Target, a putative quinol monooxygenase from Prevotella: MIRLNVFFEVKDAAQTAEIKGLCQELVEKSLKDNGNVAYDYFVSGTREGVMMICETWQNEEVLKAHMAAEHFTTLVPKIEALTKNGLKLEQFAF

Starting nanobody (VHH): EVQLVESGGGLVQPGGSLRLSCAASGFSLMLYYMSWVRQAPGKGLEWIGRIGLAGTAHYNPSLQSLVTISRDNSKNTLYLQMNSLRAEDTATYYCARNDRGNLDGMDYWGQGTTVTVSS

The predicted pose of the binder on its target:
């Protein structure tokens, strides 16, 4: 299995509601992707503007298919544009 | 081990086009921001652009009309398409892996491929 922890910071606090809406749509659609085990987003309880998406995938092939899916290619660039420094991915195989 | 190997460089006439390849091994290219950087003879490094996780590229504004960055995740390969080449585009071209979460930092570099634009 593959675990991804995806950290990012909101560029402008006024855009927090917008980035949360994009994350919610991404979660709802990604939970339906073949081989998804877990997918959700979180807001830091202690660091303002810090967010995280947690994902678990059965294998690399289903992760590749997810990253090619319409909801990924549509929503992820919009999320990235609202962040200070893009997405920081931590990858674990287990 | 992480490796990046550029290819496709060579001699090209002004106004010509060239596609460079960067074969990655030891990691999944799709999980990283990837950059192209060039260095003209006797000059410093010039950032060309970066491809994001969804395949969307961001470019140096001065080069945007001349270049296109793409990738093929099934081949673990990054591409740089260059069009309307000029003598000033003569340089060594490098692909680099961006450090995770640091869009300006790069942790692995290829050896480079040399492009010469001359009539």
């Amino acid at each position: 299995m593959i675990r991804l922890n995806v950290f990012f910071e909101v560029k402008d606090a006024a855009q927090t509601a917008e980035i949360k809406g994009l994350c919610q749509e991404l979660v709802e659609k990604s939970l339906k992707d073949n081989g998804n085990v877990a997918y959700d987003y979180f807001v830091s309880g202690t660091r303002e503007g810090v967010m995280m998406i947690c994902e678990t995938w059965q294998n690399e092939e289903v992760l590749k298919a997810h990253m090619a899916a319409e909801h990924f290619t549509t929503l992820v660039p919009k999320i990235e544009a609202l962040t200070k420094n893009g997405l920081k991915l931590e990858q674990f195989a287990f | 081990e992480v490796q990046l190997v550029e290819s496709g460089g060579g001699l090209v006439q002004p106004g010509g086009s060239l596609r460079l390849s960067c074969a990655a091994s030891g990691f999944s290219l799709m999980l990283y921001y990837m950059s192209w950087v060039r260095q003209a003879p006797g000059k410093g490094l010039e950032w060309i652009g970066r491809i994001g996780l969804a395949g969307t590229a961001h470019y140096n504004p001065s080069l945007q009309s001349l270049v296109t960055i793409s990738r093929d995740n099934s081949k673990n390969t990054l591409y740089l398409q260059m069009n309307s080449l000029r003598a000033e585009d003569t340089a060594t071209y490098y692909c680099a892996r961006n450090d995770r979460g640091n869009l300006d930092g790069m942790d692995y570099w290829g050896q480079g491929t040399t492009v010469t634009v001359s009539s």

Numbering runs sequentially along each chain and follows no antibody scheme. The site on the target had a helical part, from Glu60 to Glu80, and a loop leading into a strand, from Asn85 to Gln91. At the start, the binder's CDR1 reached from target Glu60 and Met67 across to Glu80 and Leu87. CDR2 lay against a hydrophobic patch that included target Phe72, Val76 and Pro77, while CDR3 met the loop at target Asn85. All the structures and binding effects described here were computed, and none was measured.

The first step was A54H/T56L in CDR2, and predicted affinity fell sharply. Binder Ala54 had nestled against target Phe72, Val76 and Pro77, with Thr56 just grazing Pro77. The variant could not be placed on the target with confidence. Histidine may have been too large for a space that suited a methyl group, although the paired change left the cause open.

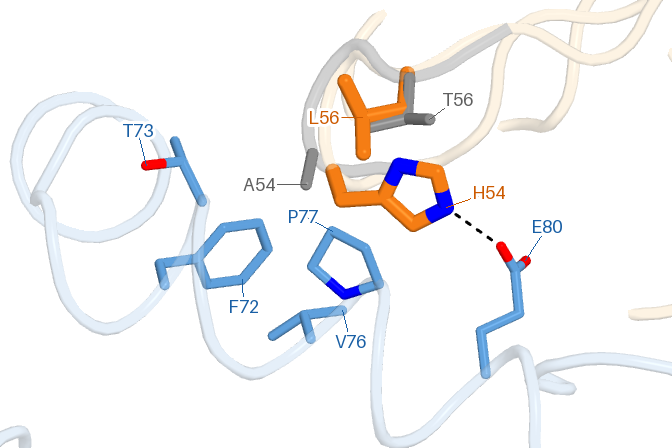
A54H/T56L near target Phe72, Val76, Pro77 and Glu80, with old side chains in gray, new ones in orange and target residues in blue. The close-ups each come from a single predicted structure, whose polar contacts are dashed; the text follows the consensus of the predictions, so the two can differ.

With M30V/L31M in CDR1, the modelled interaction got much weaker. Binder Met30 had stretched across target Leu63, Lys64 and Met67, whereas valine reached only Met67. The new Met31 kept target Met67 and traded Gln91 for Leu4 and Leu63. The binder also lost Ser28's hydrogen bond to target Glu60 and Tyr33's packing against target Glu80, which suggested that the whole loop sat less well.

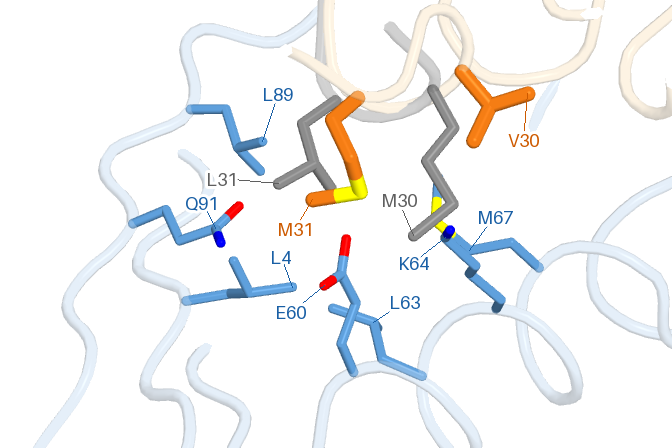
M30V/L31M with target Leu4, Leu63, Lys64, Met67 and Gln91.

Next came L31Y/L53R, which reduced predicted binding. Binder Tyr31 gave up target Met67 but reached Leu4, Leu63 and Leu89 and hydrogen-bonded to Glu60. Arg53 kept target Leu89 and lost Leu87. In CDR3, Asp99 gained a salt bridge to target Lys88, but Arg100 brought its positive charge near that same lysine, and Leu103 left target Asn85. The repulsion and lost packing may have outweighed the new contacts.

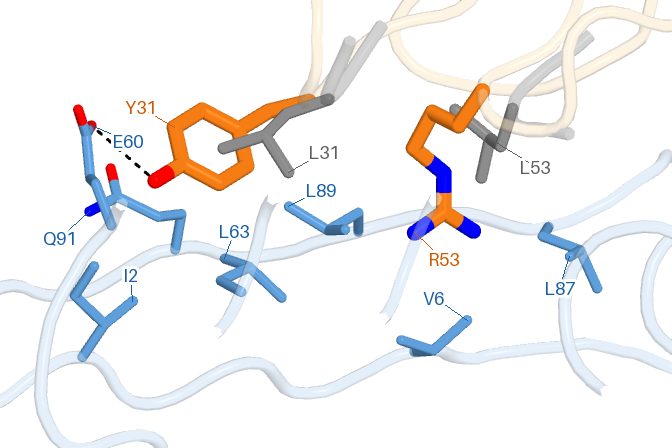
L31Y/L53R among target Glu60, Leu63, Leu87, Leu89 and Gln91.

After S28R/M30I, the modelled interface deteriorated badly. Binder Arg28 replaced serine's hydrogen bond to target Glu60 with a salt bridge, and Arg100 gained contact with target Lys88. Ile30, however, touched only target Met67, just as valine had. Both residues branch close to the backbone, so a plausible reading was that position 30 needed reach as well as hydrophobicity.

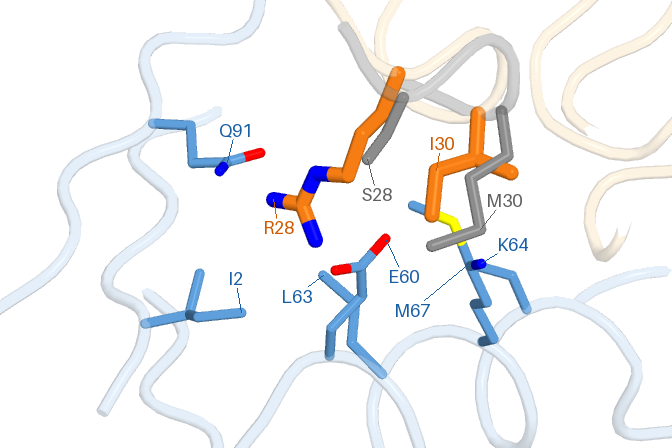
S28R/M30I beside target Glu60, Leu63, Lys64 and Met67.

A54L was tried alone, and predicted binding was greatly reduced. No reliable binding pose emerged. Leucine would seem a natural chemical match for target Phe72, Val76 and Pro77, so the likely problem was size: alanine already touched these residues, and extra carbons may have had nowhere to go.

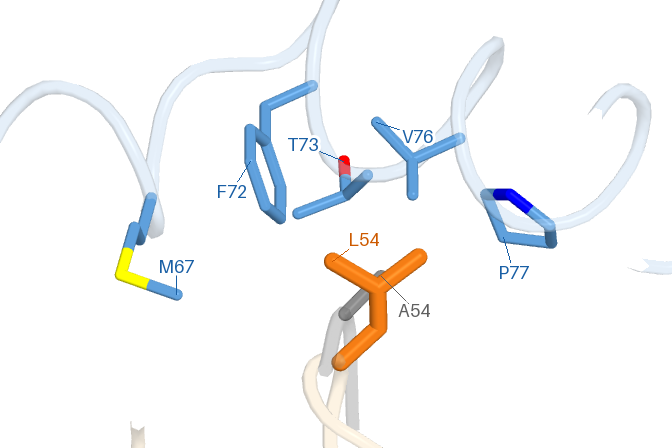
A54L facing target Phe72, Val76 and Pro77.

Another single change, M30D, made predicted affinity fall steeply. Aspartate only brushed target Lys64 and Met67 and no longer reached Leu63, while binder Leu31 lost target Gln91. The nearby lysine might have looked like a partner for an acid, but no salt bridge formed. This stretch of helix seemed to act mainly as a surface for nonpolar packing.

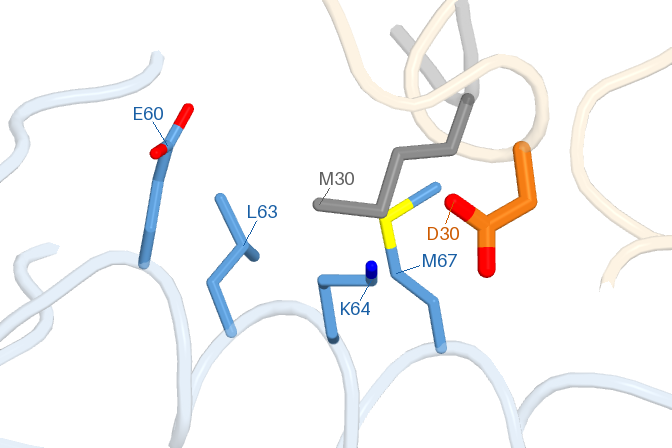
M30D alongside target Leu63, Lys64 and Met67.

M30K/L31W followed, and the modelled interaction became far weaker. The binder's Met30 and Leu31 had both rested on target Met67, and with both replaced there was no trustworthy pose to inspect. A charge at position 30, a bulky indole at 31, or the two together could have been responsible.

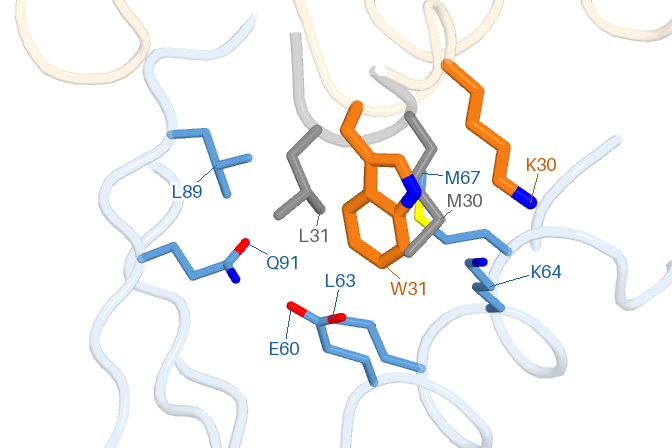
M30K/L31W with target Leu63, Lys64, Met67 and Gln91.

The step M30N/R100K reduced predicted binding. Binder Asn30 held on to target Met67 alone, and the contacts from Ser28 to target Glu60 and from Leu31 to target Gln91 disappeared. In CDR3, where Arg100 had only skimmed the target strand, lysine lay against Leu89 and hydrogen-bonded to its backbone. That may have offset part of the loss in CDR1, though R100K was never tested alone.

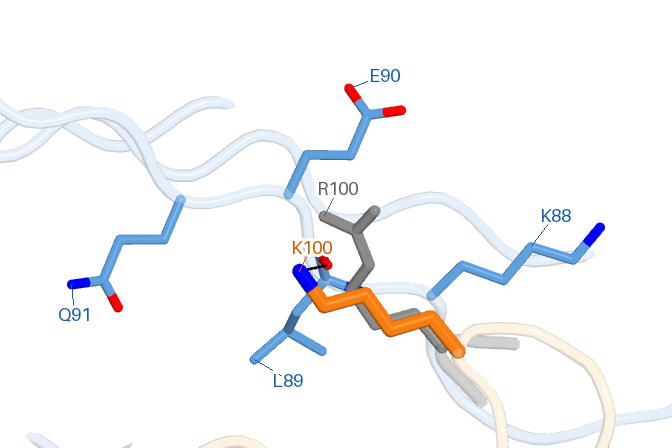
R100K along the target strand from Lys88 to Gln91.

With A54Y, predicted affinity fell a long way. The snug fit of alanine against target Phe72, Val76 and Pro77 gave way to a complex that could not be modelled with confidence. Histidine, leucine and tyrosine differ widely in chemistry, yet all had given this result, which pointed to a lack of room at binder position 54.

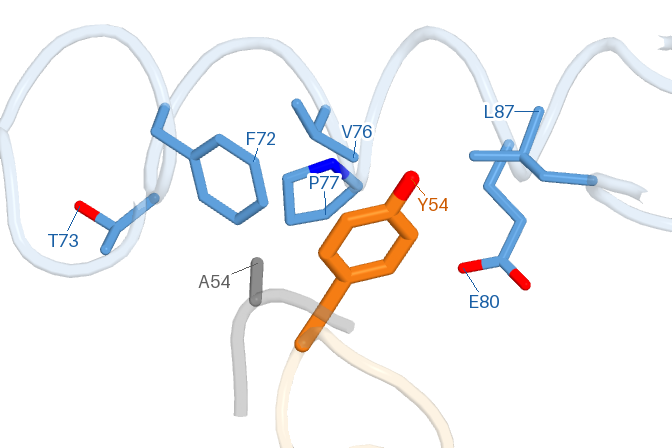
A54Y near target Phe72, Val76, Pro77 and Glu80.

L53W/G101D changed CDR2 and CDR3 together, and the modelled interface deteriorated markedly. Binder Trp53 kept target Leu87 and exchanged Leu89 for Val6 and Phe72. Asp101 made only glancing contact with target Lys88, without a salt bridge, and binder Leu103 came off target Asn85. The large ring or a poorly compensated charge might have been costly, but the contacts did not settle which.

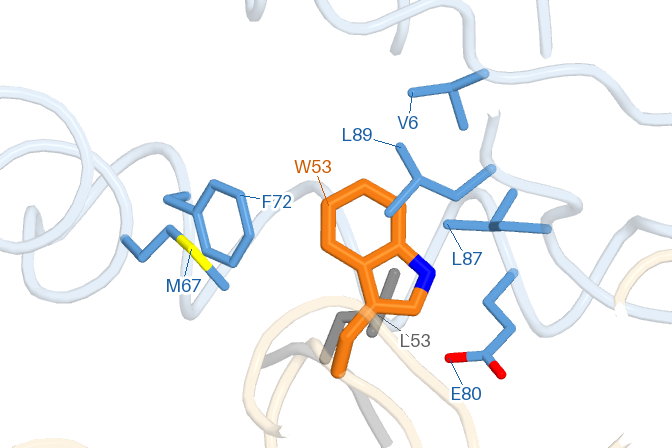
L53W among target Val6, Phe72, Leu87 and Leu89.

G101L, again made on the starting sequence, improved predicted binding and became the working design. Like the glycine before it, the leucine hardly engaged the target, only brushing Lys88 and Glu90. The differences lay elsewhere. Binder Arg100 gained a hydrogen bond to target Gln91, Leu103 moved from target Asn85 to Gly86, and Leu53 lost target Leu89. Replacing a flexible glycine may have settled CDR3 into a shape that presented its neighbours better.

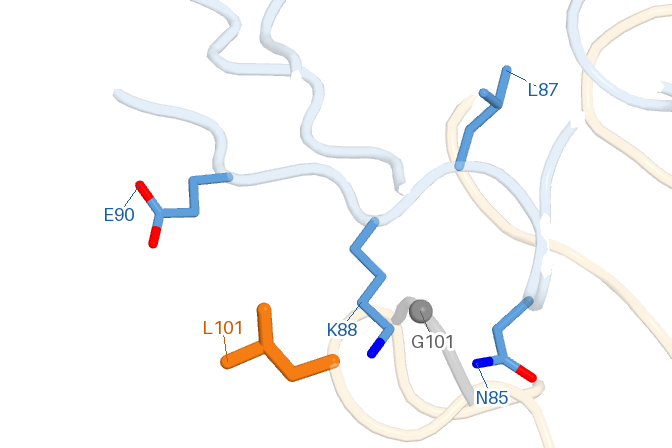
G101L beside target Asn85, Leu87, Lys88 and Glu90.

On that background, T56N/G105A made the modelled interaction stronger, and both changes were carried forward. Where binder Thr56 had scarcely reached target Pro77, asparagine rested against it and hydrogen-bonded to Glu80. An amide is a good donor to a carboxylate and extends farther than threonine's hydroxyl. Binder position 105 had no persistent target contact before or after, though an effect of alanine on the shape of CDR3 could not be excluded.

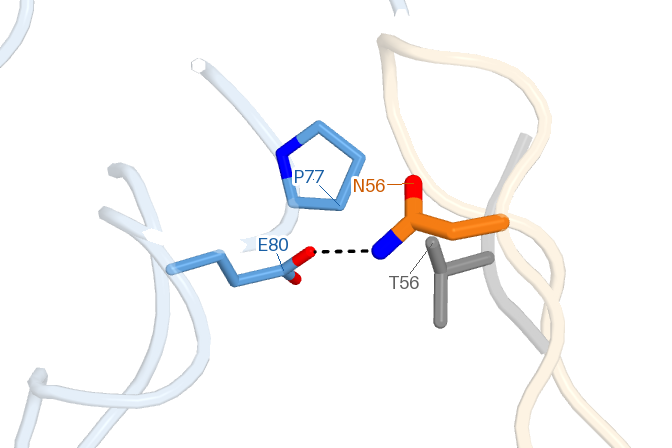
T56N with target Pro77 and Glu80.

S28T left predicted binding essentially unchanged, and the working design kept its serine. Threonine preserved the hydrogen bond to target Glu60 and added some packing against it. Either hydroxyl apparently served, and the extra methyl group brought no clear benefit.

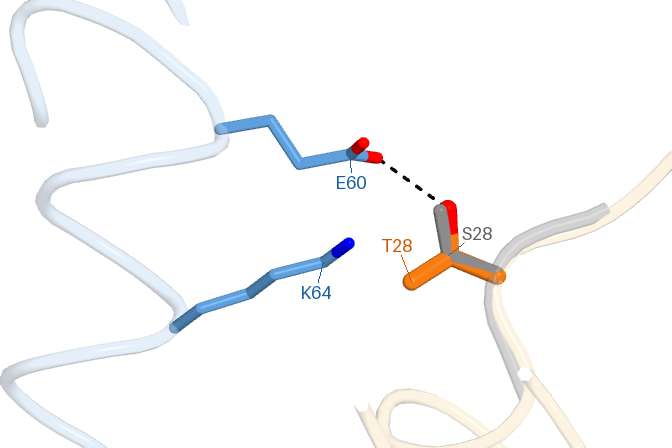
S28T next to target Glu60 and Lys64.

Then came Y33V/R100L, and predicted affinity fell heavily. Binder Tyr33 had lain against target Glu80 and Leu87, hydrogen-bonding to Glu80 and to the backbone of Leu87. Arg100 had contacted target Leu89 and hydrogen-bonded to Gln91. The variant had no dependable pose, perhaps because neither aliphatic side chain could supply those polar links.

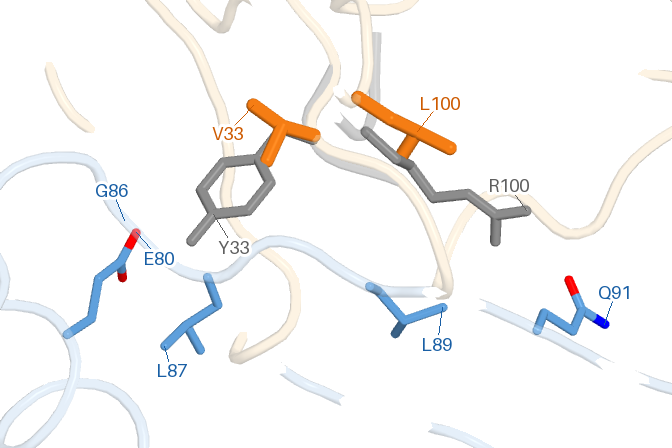
Y33V/R100L laid onto the earlier design's pose, with target Glu80, Leu87, Leu89 and Gln91.

With M30F/H58N, predicted affinity rose, and the pair joined the working design. Binder Phe30 covered target Leu63, Lys64 and Met67 as methionine had, and extended to Glu60. Binder Leu53 shifted from target Leu87 to Met67 and Phe72, and the backbone of framework Asn73 gained a hydrogen bond to target Lys64, although Tyr33 lost its packing on target Leu87. Binder position 58 went from a faint touch on target Glu80 to no lasting contact. The broad nonpolar ring fitted the pattern at position 30, but its share of the gain was not isolated.

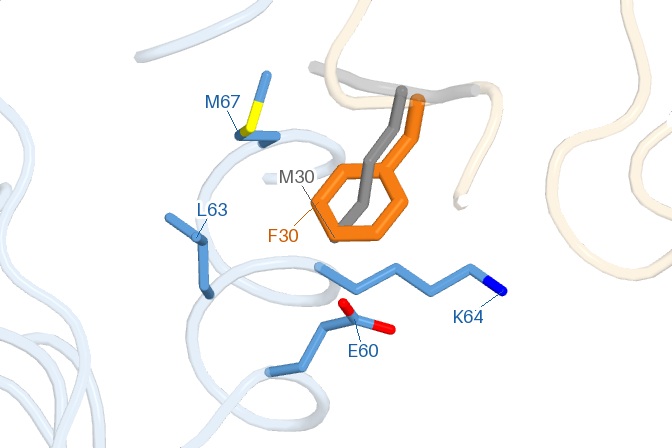
M30F against target Glu60, Leu63, Lys64 and Met67.

Y33L on its own made the modelled interaction much weaker. No convincing pose was found, even with binder Arg100 retained. Leucine is hydrophobic but lacks tyrosine's flat ring and hydroxyl, which supported the idea that the hydrogen bonds to target Glu80 and the Leu87 backbone helped anchor the binder.

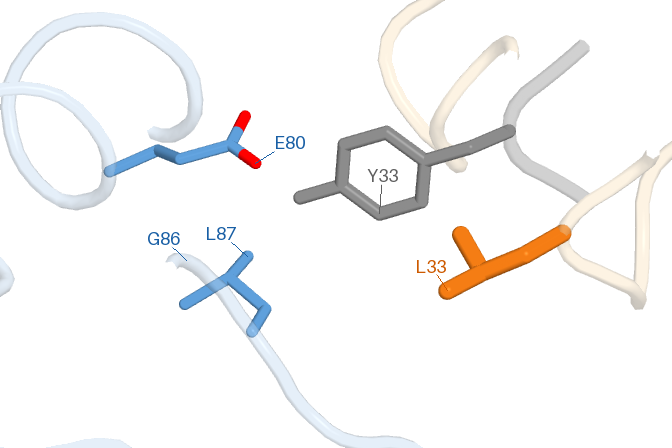
Y33L near target Glu80, Gly86 and Leu87.

Under L103G, the modelled interface deteriorated severely. Binder Leu103 had covered target Gly86, whereas glycine merely grazed Lys88. Farther away, binder Ala54 lost target Val76, and Asn73 lost its hydrogen bond to target Lys64. Removing the side chain and loosening CDR3 may have let the whole nanobody shift.

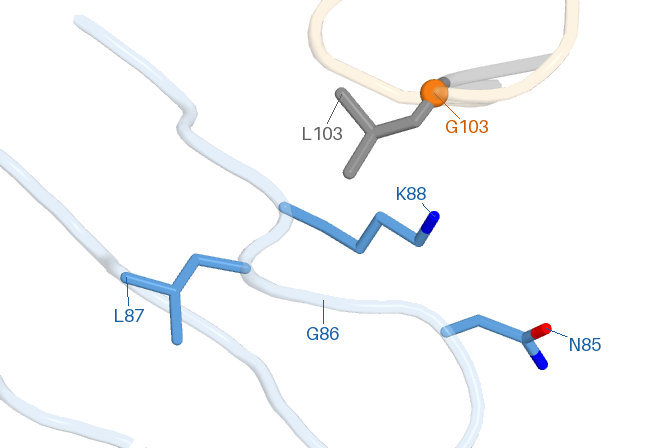
L103G beside target Asn85, Gly86, Leu87 and Lys88.

The best design overall therefore carried M30F/T56N/H58N/G101L/G105A. Its predicted binding was greatly improved over the start, and its interface was modelled with confidence.

Final sequence: EVQLVESGGGLVQPGGSLRLSCAASGFSLFLYYMSWVRQAPGKGLEWIGRIGLAGNANYNPSLQSLVTISRDNSKNTLYLQMNSLRAEDTATYYCARNDRLNLDAMDYWGQGTTVTVSS

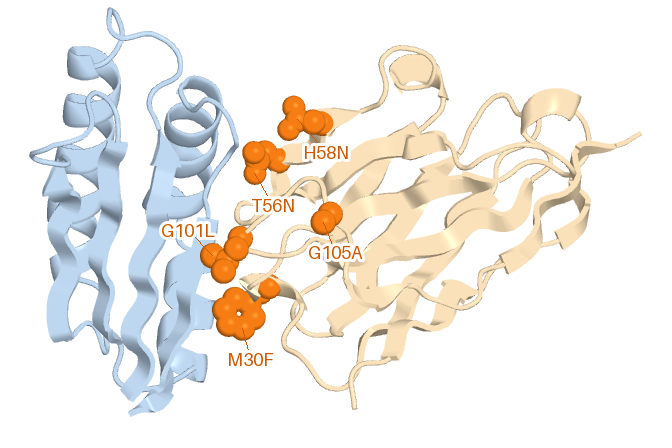
The whole final complex, with the target in pale blue, the binder in pale orange and side chains that differ from the start as orange spheres.

For this target, the predictions favored a long or broad nonpolar side chain at binder position 30, with phenylalanine spanning target Glu60, Leu63, Lys64 and Met67 in the best design. Beside it, binder Leu31 and Leu53 shared target Met67, and either serine or threonine at 28 could bond to target Glu60. They also favored tyrosine at 33, linking target Glu80 to the Leu87 backbone, and a residue as small as alanine at 54, against target Phe72, Val76 and Pro77. An amide at 56 offered Glu80 a further partner. In CDR3, the preferred arrangement had Arg100 along target Leu89 and Gln91, leucine at 101, probably for loop shape, and leucine at 103 over target Gly86.

The predictions argued against bulk at binder position 54, short, beta-branched or charged residues at 30, aliphatic replacements for Tyr33, and removal of the Leu103 side chain. Larger residues at 31 and 53 also fared poorly, though only in paired changes. New salt bridges did not rescue predicted affinity in variants that gave up packing elsewhere.